The target was a protein listed as "DNA, complete genome", possibly one domain of it: MNWLKGTAAAVGLMVSCVAVADSAAQVELMDNLHQRMLDALQASSVDQVTEVFGDLDRYRPGIRSSANETCFKAYEALGWVLSDLVVQADMEDPLPELKGHQKDYEQKRLACKAGA

The starting antibody Fv, numbered sequentially along each chain, was: VH: QVQLPESGPRLVKPSETLSLTCSVSGESINEYNYYWTWIRQHPGKGLEWIGNIRDSGYSYYSPSLKTRLTISIDTSKNQFYLRLNSATAADTAVYYCARNRLNFNTGKPSIGTLDVWGQGTTVTVSS VL: DIVMTQSPLSLPVTPGEPASISCRSSQSLLGKKLLSSLDWYLQKPGQSPQLLIYLISNRASGVPDRFSGSGSGTYFTLKISRVEAEDVGVYYCMQNWQLPYTFGQGTKVEIK

Every structure and binding outcome here was predicted by computer rather than measured.

The first mutant was heavy-chain F104→W + light-chain K32→H. F104 rested against target F53, while K32 only grazed target D90. Predicted binding was essentially unchanged, so the starting design stayed. The larger tryptophan also reached target T50, and the histidine made no lasting contact.

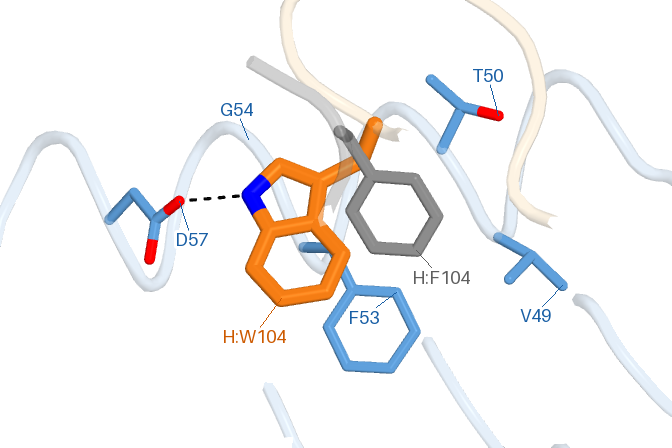
Heavy-chain F104→W, with the old side chain gray, the new one orange, and target residues including T50 and F53 blue. Dashes in these pictures mark polar contacts in a single prediction; only those that persist from model to model count as bonds in the text.

Next came heavy-chain T113→G + light-chain K32→E. T113 had no regular partner, and K32 lay at the fringe of target D90. This mutant ranked lower and could not be placed reliably. Glutamate may have been repelled by D90, or glycine may have loosened CDR-H3.

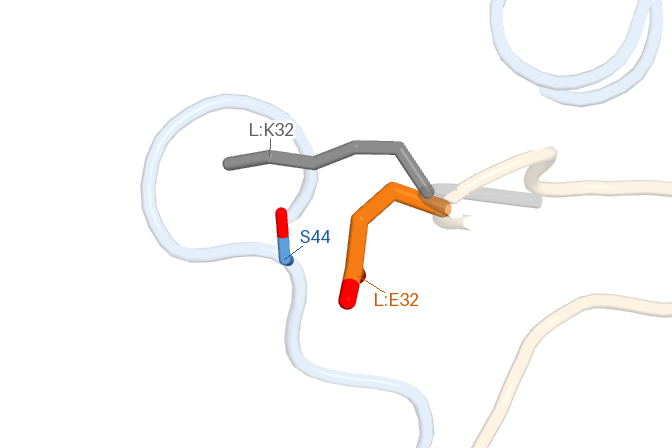
Light-chain K32→E near target S44, overlaid on the earlier pose.

In heavy-chain Y32→F + Y60→S + L102→F, the original Y32 lay against target L56, G79 and W80 and hydrogen-bonded to D57. Y60 touched target P96 and hydrogen-bonded to E97, while L102 skimmed target S83 and V87. Predicted affinity was lower, and no dependable pose emerged. Both tyrosine hydroxyls were gone, so lost bonds to the target's acids were a plausible cause.

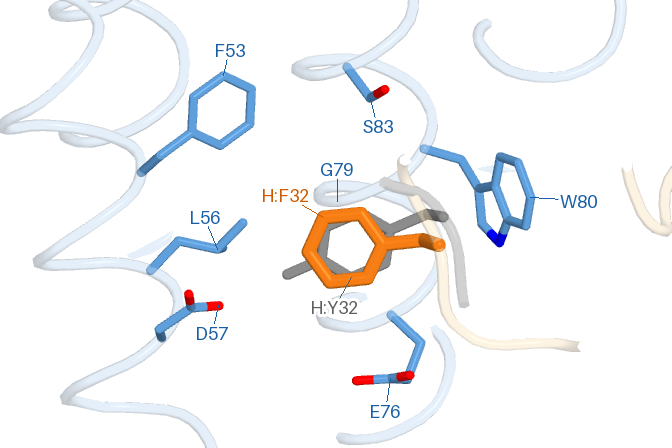
Heavy-chain Y32→F among target L56, D57 and W80, overlaid on the earlier pose.

Heavy-chain E31→Y + P109→I replaced a glutamate that brushed target W80 and a proline that sat on target T50. Predicted binding was improved, and this became the best design so far. In a shifted pose, Y31 hydrogen-bonded to target D57, and I109 covered target V49, T50 and F53. Isoleucine probably suited that largely hydrophobic patch, while tyrosine removed a negative charge near an acidic surface. Either could have driven the gain.

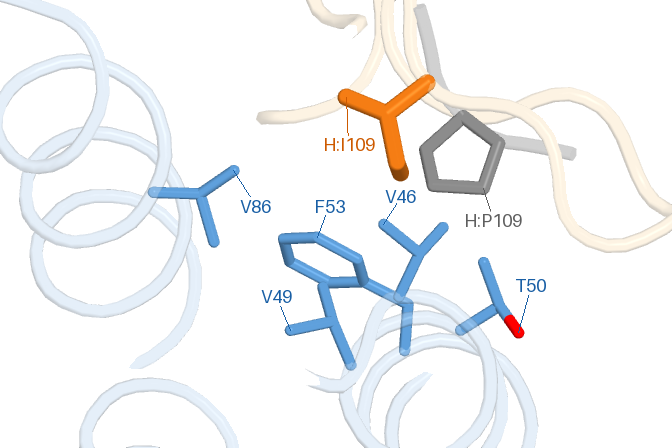
Heavy-chain P109→I beside target V49, T50 and F53.

On that new background came heavy-chain Y35→A + Y60→E + G107→D. Y60 hydrogen-bonded to target E97, Y35 lightly touched target S83 and V87, and G107 just reached target V46 and T50. The mutant ranked far lower. A35 lost contact, E60 faced the like charge of target E97, and as the binder moved, heavy-chain R54 lost its salt bridge to that same glutamate. Repulsion probably contributed.

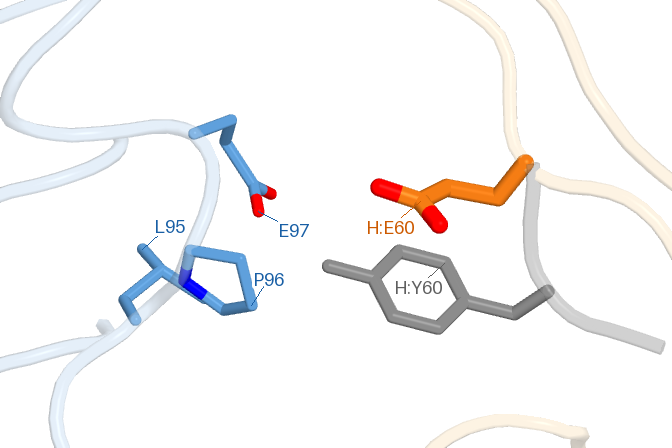
Heavy-chain Y60→E beside target L95, P96 and E97.

Heavy-chain G107→D was then tried alone, replacing the glycine at the edge of target V46 and T50. Predicted binding was reduced. The aspartate only grazed V46, the pose shifted, and heavy-chain I109 traded target T50 for V46. A charge without a partner likely fitted poorly beside this nonpolar patch. The smaller loss suggested that the previous mutant's other mutations had added harm of their own.

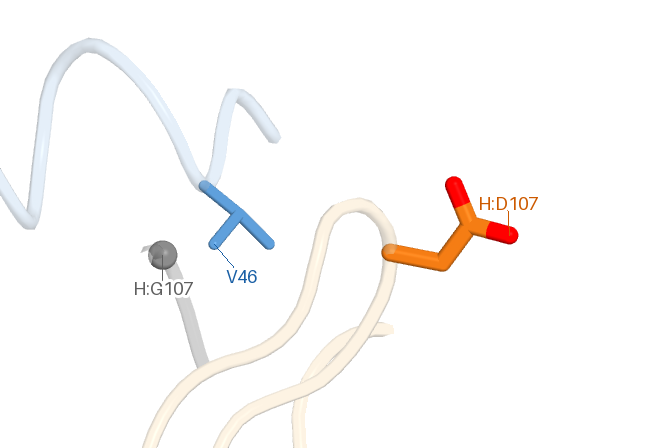
Heavy-chain G107→D near target V46, with the old binder overlaid on the new pose.

Heavy-chain Y32→T + Y60→F altered two tyrosines. Y32 nestled among target F53, L56, G79, W80 and S83 and hydrogen-bonded to D57, while Y60 bonded to target E97. Predicted affinity was much lower, and the binder's position was uncertain. Threonine was probably too short to fill the ring's place, and phenylalanine had no hydroxyl to offer E97.

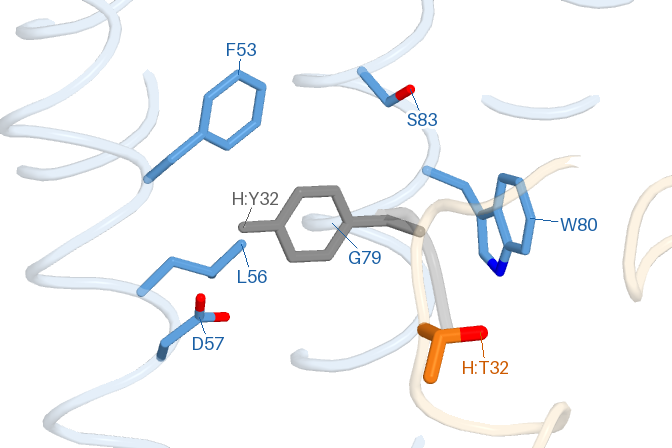
Heavy-chain Y32→T among target F53, D57 and W80, overlaid on the earlier pose.

Then came heavy-chain R54→N + light-chain K33→R. R54 lay on target W80, hydrogen-bonded to S83 and formed salt bridges with D84 and E97. K33 touched target D90 and made a backbone hydrogen bond with it. Predicted binding was sharply reduced. In a shifted pose, N54 kept only W80, while R33 added hydrogen bonds to target S44 and the L41 backbone. Losing the salt bridges probably outweighed those additions.

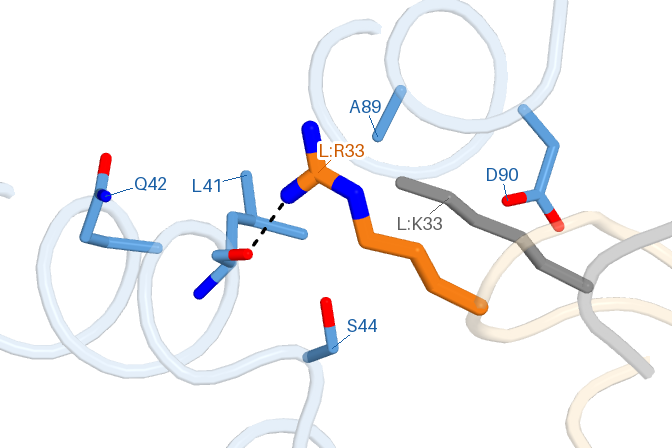
Light-chain K33→R near target L41, S44 and D90.

The single mutation heavy-chain N30→R replaced an asparagine in faint contact with target E76 and W80. It ranked about the same and was not kept. The arginine merely brushed W80 and formed no salt bridge, so its charge apparently went unused.

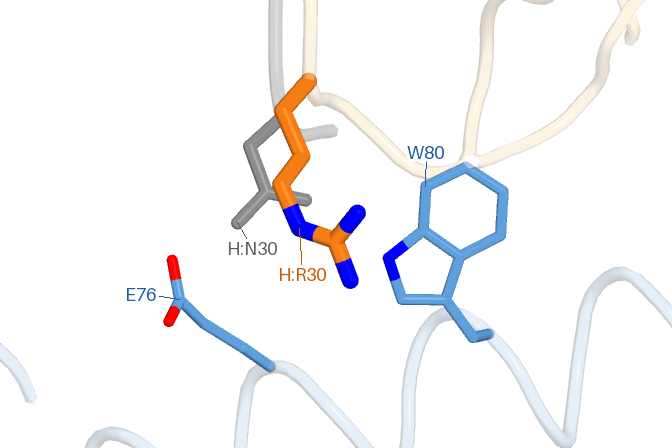
Heavy-chain N30→R near target E76 and W80.

The next mutant combined heavy-chain N103→D + G107→D + light-chain Q98→V. N103 leaned on target F53, G107 skimmed target V46 and T50, and Q98 had no stable contact. Predicted affinity fell steeply. D103 left F53, D107 hardly met V46, and V98 stayed unengaged. The binder shifted, and heavy-chain I109 lost target T50 and F53. Adding acids near this hydrophobic surface may have displaced CDR-H3.

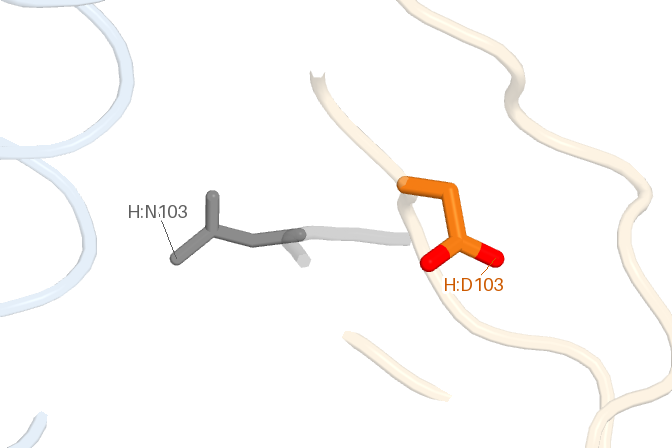
Heavy-chain N103→D, with the old binder overlaid on the new pose and no target residue close enough to draw.

In heavy-chain Y32→N + D55→Y + light-chain S36→D, the old Y32 filled its niche by target F53, D57 and W80. D55 touched target H101, and S36 grazed target D90. This mutant ranked far lower, with no trustworthy pose. Likely causes were the missing ring at heavy-chain position 32 and a new acid near target D90, though the effects could not be separated.

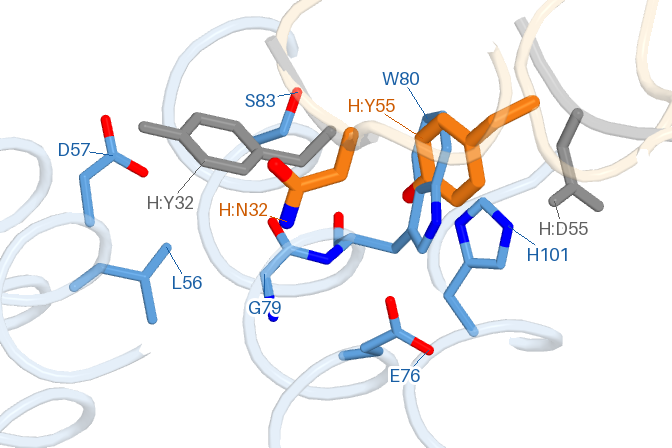
Heavy-chain Y32→N + D55→Y near target D57, W80 and H101, overlaid on the earlier pose.

Heavy-chain Y32→V + R54→G changed the tyrosine bonded to target D57 and the arginine paired with target D84 and E97, both of which also touched W80. Predicted binding was greatly reduced, and the complex had no clear arrangement. Presumably neither valine nor glycine could replace that reach or those polar bonds.

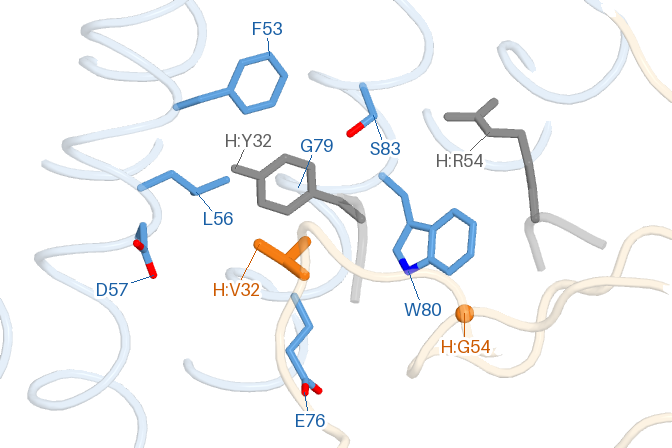
Heavy-chain Y32→V + R54→G near target D57, W80 and S83.

Heavy-chain N30→R + I111→R + light-chain W97→L followed. N30 lay loosely by target E76 and W80, I111 rested on target V87, and W97 had no steady partner. Predicted affinity was much higher, making this the best design so far. The pose shifted, and R30 formed salt bridges with target E69 and E76 and a backbone hydrogen bond with R60, despite the nearby positive charge of target R64. R111 kept the V87 contact, and L97 remained unengaged. Since N30→R alone had made little difference, the accompanying mutations may have helped the binder settle where that arginine could reach the acids.

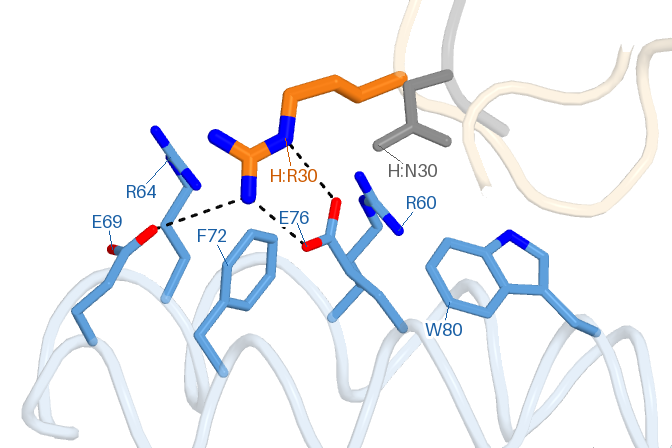
Heavy-chain N30→R among target R60, R64, E69 and E76.

From there came heavy-chain K108→V + light-chain K32→H. That K108 brushed target V46, while K32 now lay against target D90 and E92, with a backbone hydrogen bond to D90. The mutant ranked far lower. In a different pose, V108 had no lasting contact, and H32 kept D90 but exchanged target E92 for V86. Histidine had been tolerated in the first mutant, when K32 was hardly engaged, so the lysine may have mattered more by now. Losing either positive charge could have been responsible.

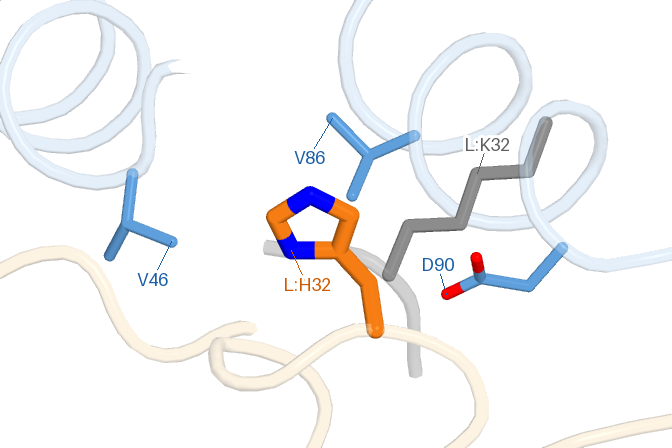
Light-chain K32→H near target V46, V86 and D90, with the old binder overlaid on the new pose.

In heavy-chain R30→N + Y31→Q + S56→R, the outgoing R30 bridged target E69 and E76, and Y31 bonded to target D57. S56 touched target W80 and hydrogen-bonded to H101. Predicted binding was strongly reduced. N30 and Q31 only skimmed W80. R56 kept the H101 bond and gained a salt bridge to target D104, but approached the like charge of target K108. The CDR-H1 losses probably outweighed the new bridge.

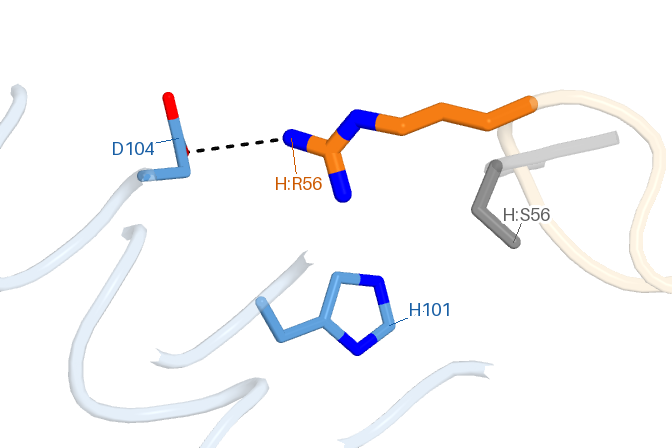
Heavy-chain S56→R near target H101 and D104, with the old binder overlaid on the new pose.

Heavy-chain L114→I changed a CDR-H3 residue with no consistent target contact. It ranked higher and was kept. The isoleucine made no steady contact either. Elsewhere, heavy-chain I109 gained target V49 and light-chain K33 gained target A89, while heavy-chain Y60 lost target E97. The loop may have adjusted subtly, but the contacts did not clearly explain the gain.

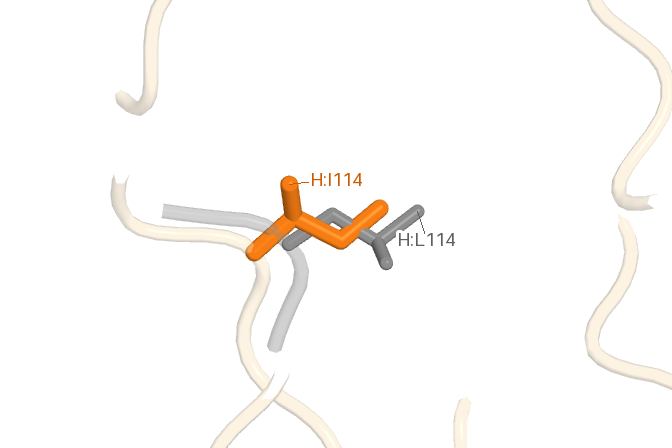
Heavy-chain L114→I, with no target residue close enough to draw.

The overall best design carried heavy-chain N30→R + E31→Y + P109→I + I111→R + L114→I + light-chain W97→L. It ranked far higher than the start and had a confidently predicted interface. Its sequence was: VH: QVQLPESGPRLVKPSETLSLTCSVSGESIRYYNYYWTWIRQHPGKGLEWIGNIRDSGYSYYSPSLKTRLTISIDTSKNQFYLRLNSATAADTAVYYCARNRLNFNTGKISRGTIDVWGQGTTVTVSS VL: DIVMTQSPLSLPVTPGEPASISCRSSQSLLGKKLLSSLDWYLQKPGQSPQLLIYLISNRASGVPDRFSGSGSGTYFTLKISRVEAEDVGVYYCMQNLQLPYTFGQGTKVEIK

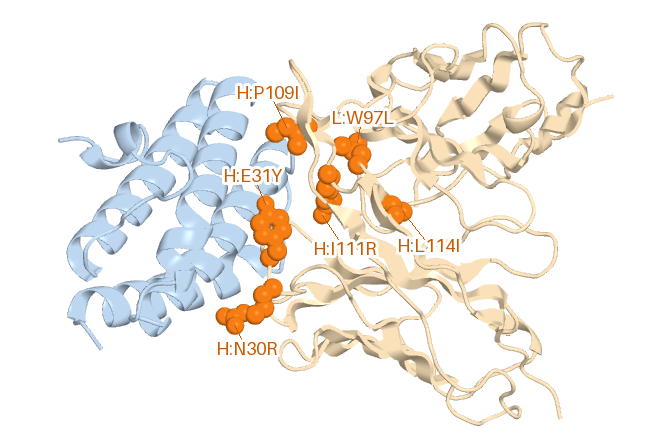
The final complex, with the target pale blue, the binder pale orange, and side chains that differ from the start as orange spheres.

So what did this target want? The predictions favored tyrosine at heavy-chain position 32, with its ring against target F53, L56 and G79 and a hydrogen bond to D57, which heavy-chain Y31 also engaged. They favored long, positive side chains facing the target's acids: heavy-chain R54 at D84 and E97 and, when the pose allowed, heavy-chain R30 at E69 and E76. Every mutant that replaced Y32 or R54 ranked lower, although each carried other mutations too.

In CDR-H3, the favored design set hydrophobic heavy-chain L102, F104 and I109 against the patch formed by target V46, V49 and F53, with heavy-chain R111 on target V87 and I114 behind the interface. Light-chain residues 32 to 35 held target D90 through backbone hydrogen bonds, with lysine retained at 32.

The predictions argued against shrinking the tyrosine and arginine anchors, and against new acids near the target's acidic or hydrophobic surfaces. Every mutant that introduced aspartate or glutamate ranked lower, though only heavy-chain G107→D was tested alone. Overall, they favored keeping the aromatic anchors, covering the hydrophobic patch, and placing positive charge within reach of the target's acids.